# Fitting an antibody to a bacterial DUF302 protein

An aspartate on a helix stands out in this binding site: the starting antibody meets it with backbone, a glutamine and a tryptophan. It belongs to our target, a bacterial DUF302 domain-containing protein. All structures and outcomes here come from a prediction model and may not reflect real binding.

Target: MNYAYEEKSTQSFEDTLHTLKEAIADNAFGVLYEVNLKDKITSKGFDFDSNFTVLDVCNPKLAKDFLDKQIEVGYFLPCKVVVYEKDDSVYAGVLKPTILIDMVENHDLMGAAKEVEDILITAVKTAVKAD

Starting antibody Fv: VH: QVQLVQSGAEVKKPGASVKVSCKAFGYTFTSQGMHWVRQAPGQGLEWVGWIQPRLDETNYAQKFQGRVTMTRDTSISTAYMELSRLRSDDTAVYYCARGRQPRLNEAIWGQGTMVTVSS VL: DIQMTQSPSSVSASVGDRVTIACRASESIETFLNWYQQRPGKAPQLLIYAASKLQSGVPSRFSGSGSGTDFTLTINSLQPEDFATYYCQQLKELPFTFGGGTKLEIK

Modelled complex:
């Protein structure tokens, strides 16, 4: 898929999510918001059996650098990282900042977007490995 | 083998500065943050600060803000902690440490660097 | 900053005893808590991560529990090698603060 990087995890959903949050913090990002879509959907009385957690993650220094150069980048912030269940497997992934920056047609930001993308991919790779 | 190897013991006078090095082996140095932790004789562990080597981003405990600088050289996988305006109560063993990583390793601590501040 | 409070500061016990050490965070840290053992003259070593998970090679007589703000480390059937100092550390957010430590001494 061209819009996201993801890997299959060797850990449970809960362990993958915990390790991912640790890896995000260890790569200088904070989690601003967390939601499990299964919990949200079922709390409203609808059936949905697969855990799907979305994390909104941010490094404020990097976010400021983007916004100073082009304020409209804020439509794509904070960055999105996910852990979800599919076909009895667990996946962790990141929505690619480079795809989002390409949409605003400001290629001066592409190098910085690639740097953010590589950092978050590193966090995902850490989270999907088990002991 | 993942390991962290620190520079040797230092003796300094009050008012001087010290710079401790920590060289990383056996893992991708830029993929994880590096902690600095100190322990005065007979005392507990005290978190000094942290550096993310990829971003050169740091966070210092408030107590050390303005006196500590953490840097790195990614070409030689080495982190540095510099503490200035030394006082006798800065006498401690200074450790670098990397957090736990699944599948590969435990949390890894350097061997420690004794810094003695005395007149 | 998240403050970590350990209790007791020291405990005397005999081989074979059960010991419980407490760690309290000033705000929720979920399960982002590590426990370390430090022998005299040595660097700390990780015992428990994620509040309750044993690090590889750690004996099963060690266990951790808790979430949110209140955590415990339990050592069942103390062995001679368990007489050391124990620290908790939160890893929820920077700065990653330690508890004050608990010295476990032979009675």
């Amino acid at each position: 898929m061209n819009y996201a990087y993801e890997e299959k995890s060797t850990q449970s959903f809960e362990d993958t999510l915990h390790t991912l949050k640790e890896a995000i913090a260890d790569n200088a990002f904070g989690v601003l918001y967390e939601v499990n879509l299964k919990d949200k959907i079922t709390s409203k009385g609808f059936d949905f059996d697969s855990n799907f957690t979305v994390l909104d993650v941010c490094n404020p220094k990097l976010a400021k650098d983007f916004l100073d150069k082009q304020i409209e980048v804020g439509y794509f912030l904070p960055c999105k990282v996910v852990v979800y269940e599919k076909d009895d497997s667990v996946y962790a992934g990141v929505l690619k900042p480079t795809i989002l920056i390409d949409m605003v047609e400001n290629h001066d930001l592409m190098g910085a977007a690639k740097e953010v993308e590589d950092i978050l991919i590193t966090a995902v790779k850490t989270a999907v490995k088990a002991d | 083998q993942v390991q962290l190897v620190q520079s040797g013991a230092e003796v300094k006078k009050p008012g001087a500065s010290v710079k401790v090095s920590c060289k990383a082996f056996g893992y991708t140095f830029t993929s994880q943050g590096m902690h600095w932790v100190r322990q005065a004789p007979g005392q507990g562990l005290e978190w000094v600060g942290w550096i993310q080597p990829r971003l050169d981003e740091t966070n210092y405990a408030q107590k050390f803000q303005g006196r500590v600088t953490m840097t790195r050289d990614t070409s030689i996988s080495t982190a540095y902690m510099e503490l200035s305006r030394l006082r006798s109560d800065d006498t401690a063993v200074y450790y670098c440490a990397r957090g736990r990583q699944p599948r590969l390793n435990e949390a890894i601590w350097g061997q420690g660097t004794m810094v003695t501040v005395s007149s | 900053d998240i403050q970590m409070t350990q209790s007791p500061s020291s405990v005397s016990a005999s081989v074979g005893d059960r010991v419980t050490i407490a760690c309290r965070a000033s705000e929720s840290i979920e399960t982002f808590l590590n426990w370390y053992q430090q022998r005299p003259g040595k660097a700390p070593q990780l015992l428990i991560y994620a509040a309750s998970k044993l690090q590889s090679g750690v004996p099963s007589r060690f266990s951790g529990s808790g979430s949110g703000t209140d955590f415990t480390l339990t050592i069942n059937s103390l062995q001679p090698e368990d007489f050391a100092t124990y620290y908790c550390q939160q890893l929820k957010e920077l700065p990653f603060t330690f508890g004050g430590g608990t010295k476990l001494e032979i009675k």

Antibody residues are marked VH or VL and numbered sequentially along each chain. Unmarked residues, like that aspartate, D26, are the target's. Each design is compared with its parent, the best design so far.

Design 1. Does VH L55F/E57L compromise recognition of the target? Prediction: yes, severely. In the parent's CDR-H2, VH L55 rests against hydrophobic L62 and I119, while VH E57 touches A28 and hydrogen bonds to N59. The edited antibody cannot be placed reliably, so its contacts are unknown. Phenylalanine may crowd the patch, and a leucine side chain cannot hydrogen bond, so either edit could be responsible.

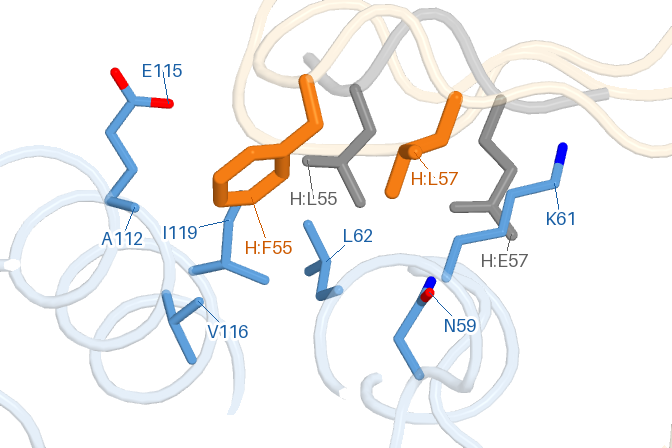
VH L55F/E57L near N59, L62 and I119, with old side chains gray, new ones orange and target residues blue. These views use one predicted model apiece and draw its polar contacts as dashes; only those that persist from model to model count as bonds in the text.

Design 2. How does VH E57L/R100K look for binding? Prediction: poor, with binding much weaker. No dependable pose emerges. The edits remove the side chain that bonds to N59 and shorten the CDR-H3 residue that forms a salt bridge with D131. Lysine keeps the positive charge, which makes VH E57L the likelier culprit, though neither edit is isolated.

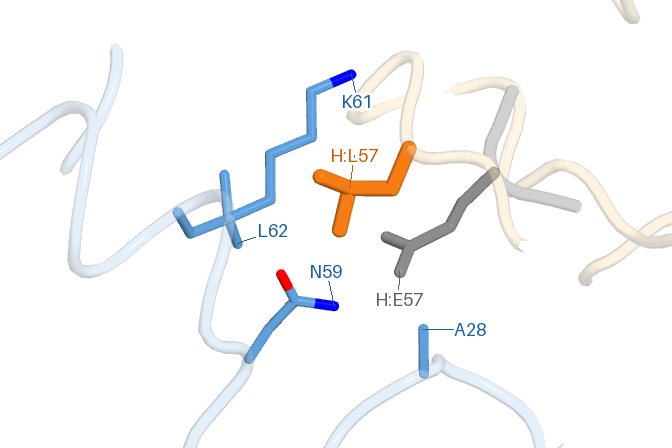
VH E57L beside A28, N59, K61 and L62.

Design 3. With VL Y49H/L91Y, how would affinity compare with the parent's? Prediction: higher. Framework residue VL 49 gives up its hydrogen bond to D131. In CDR-L3, however, a leucine with no consistent contact becomes a tyrosine that lies against H18 and E22 and hydrogen bonds to H18. Its longer reach and polar tip plausibly suit this helix face. Elsewhere, VH R100 gains a salt bridge to E22, while VH Q52 loses its bond to N27 and VL F32 leaves E22. Both edits carry forward.

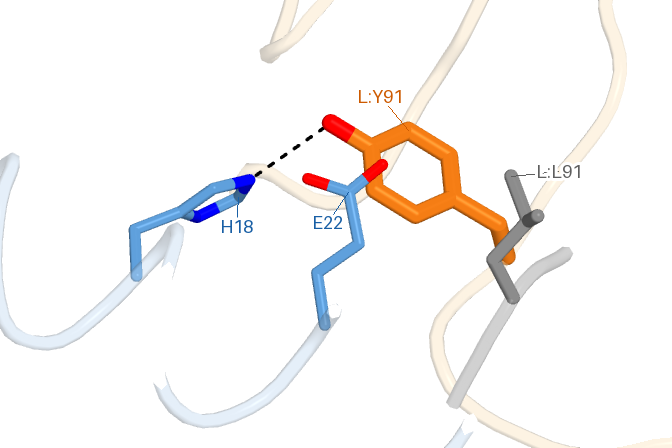
VL L91Y beside H18 and E22.

Design 4. If only improved binders are worth making, does VH R100H/P102S/R103D qualify? Prediction: it doesn't; binding falls sharply. In the parent, VH R100 pairs with E22, VH P102 sits against T19 and T126, and VH R103 grazes K129 and A130. The new pose is too uncertain to read. Trading two arginines for histidine and aspartate probably suits the acidic neighborhood of E22 and D131 badly.

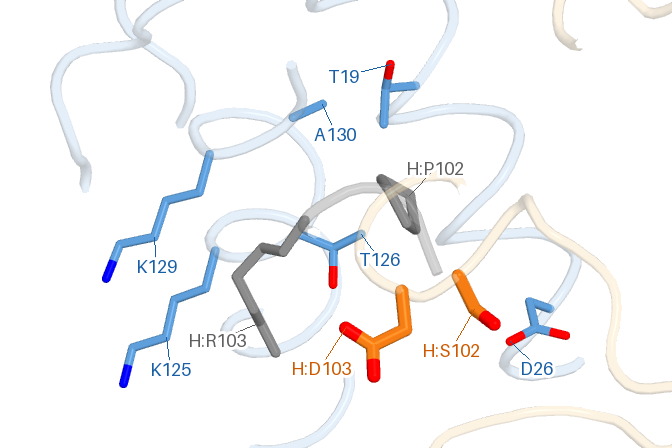
VH P102S/R103D laid onto the parent's pose, near T19, T126 and K129.

Design 5. Gain, loss or no change from VH L55V/P102A with VL E30Q? Prediction: a large loss. VH L55 had leaned on I119 and VH P102 on T19 and T126, whereas VL E30 only brushed K21. Smaller VH side chains may leave gaps, but there is no trustworthy pose to confirm it.

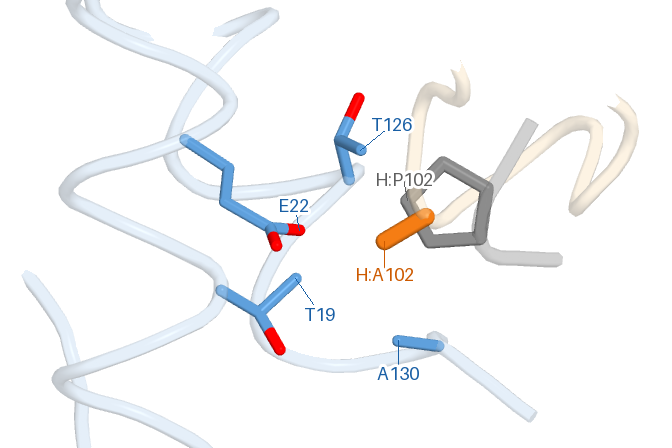
VH P102A among T19, E22, T126 and A130.

Design 6. Does VH L55F/P102G compromise recognition? Prediction: yes, badly. The edits replace the leucine against I119 and the proline against T19 and T126, and the model finds no convincing placement. Phenylalanine may fit poorly, and glycine may loosen this version of CDR-H3. The two effects cannot be separated here.

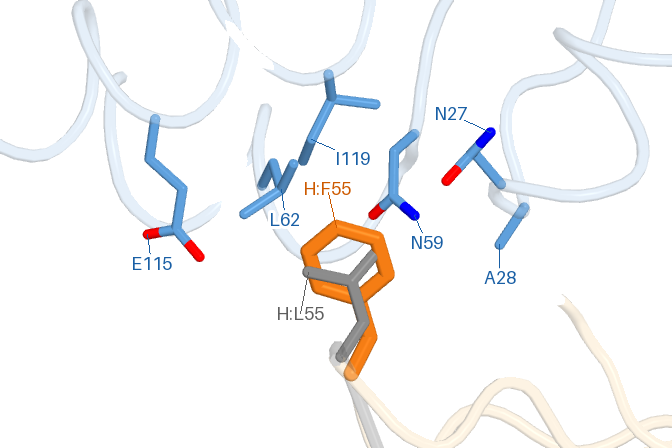
VH L55F near N27, L62 and I119.

Design 7. How does VH G33T/R103G look for binding? Prediction: poor; binding deteriorates. In CDR-H1, VH G33 bonds to D26 through backbone. Threonine also makes a backbone bond and presses against D26, while VH W50 loses its contact there. VH 103 stays marginal before and after. Crowding at D26 is possible, but VH Q32 and VL Y91 gain hydrogen bonds, so the contacts don't clearly explain the decline.

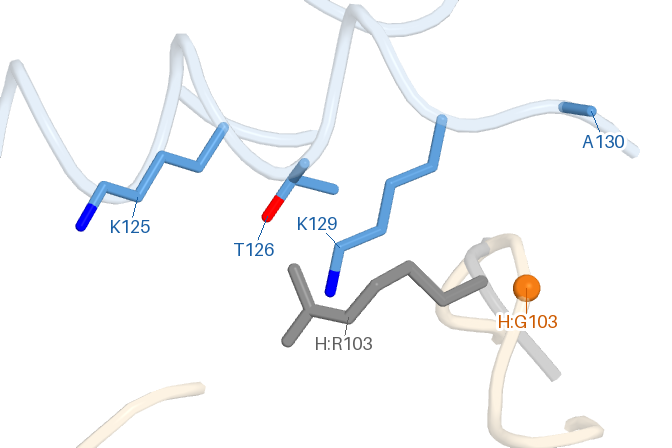
VH R103G near K125, T126, K129 and A130.

Design 8. Imagine the parent with VH Q52H/R54K/E57L. How would its affinity compare? Prediction: much lower. VH R54 had paired with E115 and lain against I119; lysine pairs with D118 instead. VH L57 still touches K61 but cannot bond to N59. VH H52 gains a hydrogen bond to N27 and loses A28, and the VH G33 bond to D26 disappears. The replacement contacts apparently fail to make up for the original arrangement.

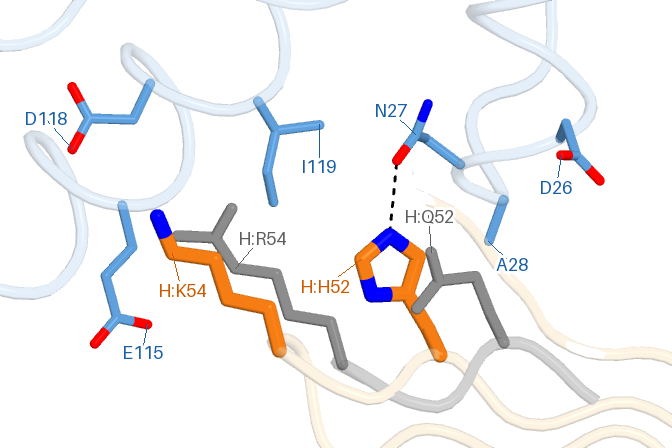
VH Q52H/R54K near N27, E115, D118 and I119.

Design 9. Does VH R100Y with VL T31S qualify as an improvement? Prediction: it qualifies; binding goes up. Tyrosine rests against E22 where arginine made a salt bridge, and serine preserves the CDR-L1 hydrogen bond to H18. Around them, VH P102 reaches K129, VH R103 meets D131, and VL H49 bonds to E22. The benefit may lie in this wider settling of the interface. Both edits carry forward.

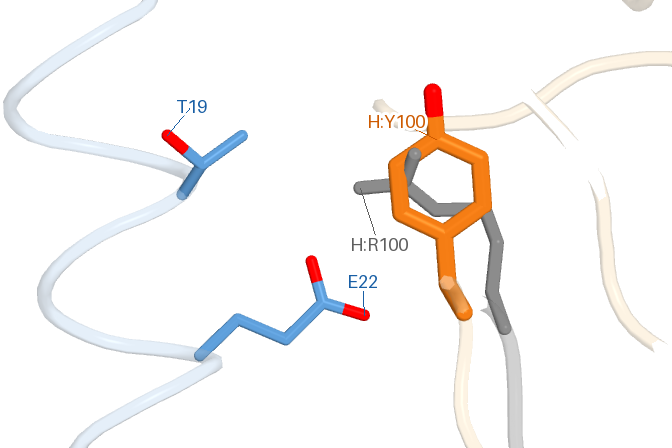
VH R100Y beside T19 and E22.

Design 10. Gain, loss or no change from VH Y100R/P102G/E106L? Prediction: a large gain. VH 100 leaves E22 and, as arginine again, forms a salt bridge with D131. VH G102 only skims the target where proline sat against T19, T126 and K129, but its neighbors engage: VH R103 lies against T19 and E22, and VH L104 makes a backbone hydrogen bond to E22, which VL H49 releases. VH 106 has no stable contact either way. Glycine may let the loop reshape, and removing a glutamate may ease the approach to an acidic surface. VH P102G also appeared in design 6, so context seems to matter. All three edits carry forward.

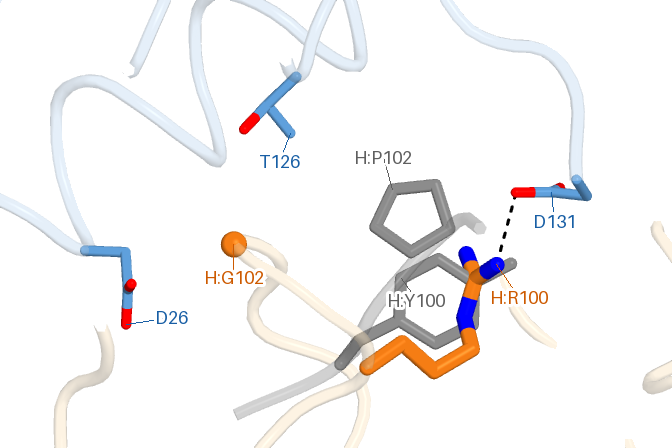
VH Y100R/P102G near D26, T126 and D131, with the old antibody laid onto the new pose.

Design 11. Does VH R54K/E57L compromise recognition? Prediction: yes, heavily. Lysine loses arginine's salt bridge to E115 and hardly reaches D118 and I119. Leucine keeps A28 and adds L62 but forfeits the N59 hydrogen bond. As in design 8, this suggests that the reach and geometry of these polar groups matter more than simply keeping a charge or a surface contact.

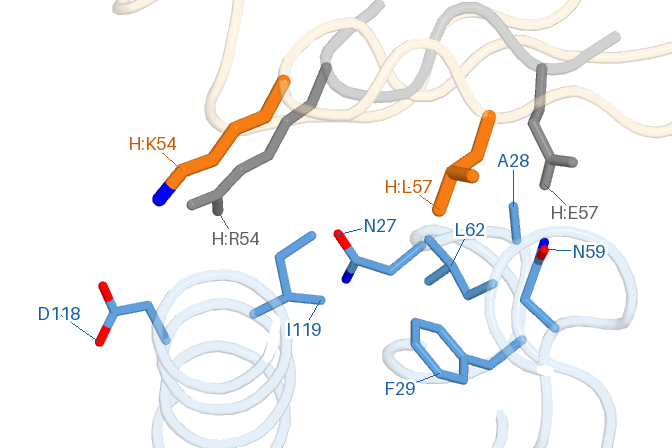
VH R54K/E57L near A28, N59, L62, D118 and I119.

Design 12. How does VH R100K/R103H look for binding? Prediction: unremarkable, with binding about the same. Both arginines lose their salt bridges to D131. Lysine retains only a glancing contact, while histidine lies against T19, E22 and D131 and hydrogen bonds to E22. VL H49 also bonds to E22 again, although VH N105 lets go. The gains may offset the losses, and the parent stays.

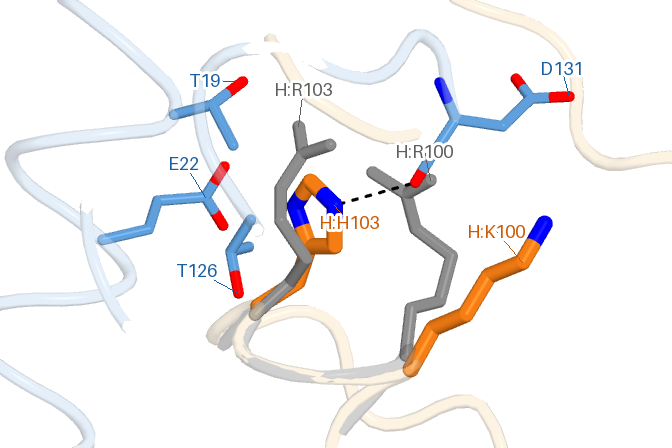
VH R100K/R103H among T19, E22, T126 and D131.

Design 13. How would affinity compare in a version carrying VH G33E/L55T? Prediction: far lower than the parent's. Glutamate puts a negative charge beside D26, where glycine made a backbone bond. Threonine trades leucine's contact with L62 and I119 for a backbone hydrogen bond to K61, and the salt bridge from VH R54 to E115 also breaks. Repulsion and lost hydrophobic contact are both plausible causes.

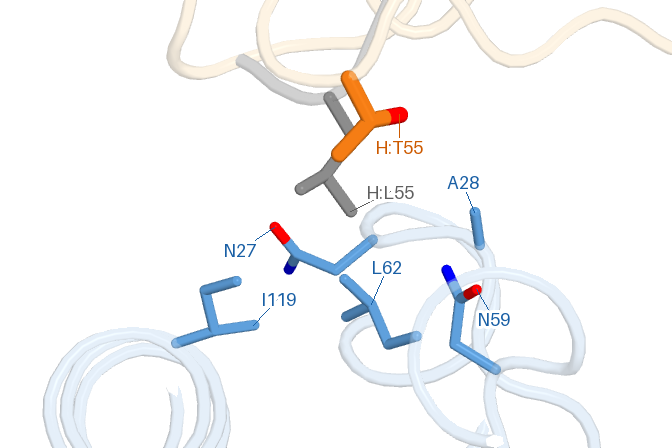
VH L55T near A28, N59, L62 and I119.

Design 14. On a budget reserved for stronger binders, does VH G102H with VL Y91H qualify? Prediction: it doesn't; binding goes down. VH H102 fills space that glycine left, touching A23, T122 and T126 and hydrogen bonding to D26. VL H91 keeps E22 but loses tyrosine's hold on H18, and VH N105 loses its bond to E22. Those losses may outweigh the added contacts.

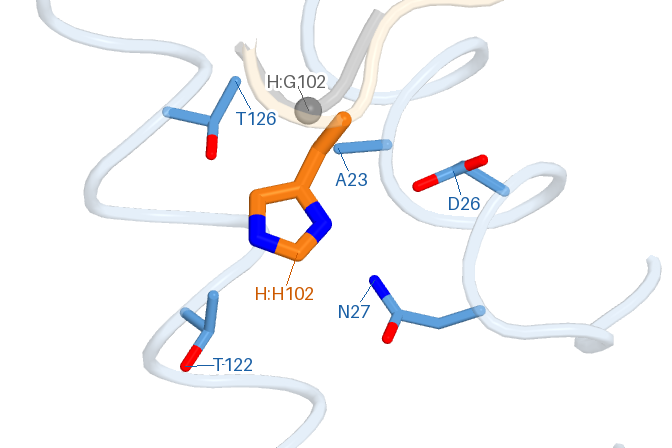
VH G102H among A23, D26, T122 and T126.

The best overall is design 10, predicted to bind far better than the start. It differs from the start by VH P102G/E106L and VL T31S/Y49H/L91Y.

Final antibody Fv: VH: QVQLVQSGAEVKKPGASVKVSCKAFGYTFTSQGMHWVRQAPGQGLEWVGWIQPRLDETNYAQKFQGRVTMTRDTSISTAYMELSRLRSDDTAVYYCARGRQGRLNLAIWGQGTMVTVSS VL: DIQMTQSPSSVSASVGDRVTIACRASESIESFLNWYQQRPGKAPQLLIHAASKLQSGVPSRFSGSGSGTDFTLTINSLQPEDFATYYCQQYKELPFTFGGGTKLEIK

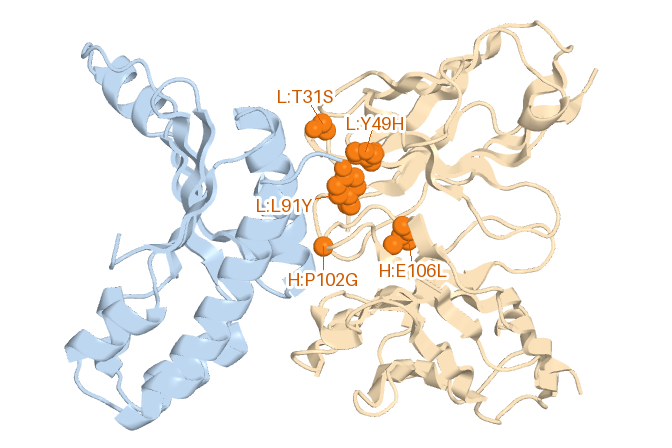
The final complex, with the target pale blue, the antibody pale orange and side chains that differ from the start as orange spheres.

So what does this target want? Around D26, the predictions favor glycine at VH 33, with VH W50 alongside. In CDR-H2 they favor arginine at VH 54 to reach E115, leucine at VH 55 to cover L62 and I119, and glutamate at VH 57 to bond with N59. At H18 they favor tyrosine at VL 91, supported by VL F32 and a small hydroxyl side chain at VL 31, while VL K53 pairs with nearby D15.

CDR-H3 appears more adaptable. Its best predicted form combines glycine at VH 102 and leucine at VH 106 with a loop that engages E22 and D131. Arginines at VH 100 and 103 serve well, though lysine and histidine together do about equally well.

The predictions disfavor added acidic residues near D26 or D131, bulk at VH 33, and replacements at VH 54, 55 or 57, even conservative ones. Because every design combines edits, each single-position preference remains an inference.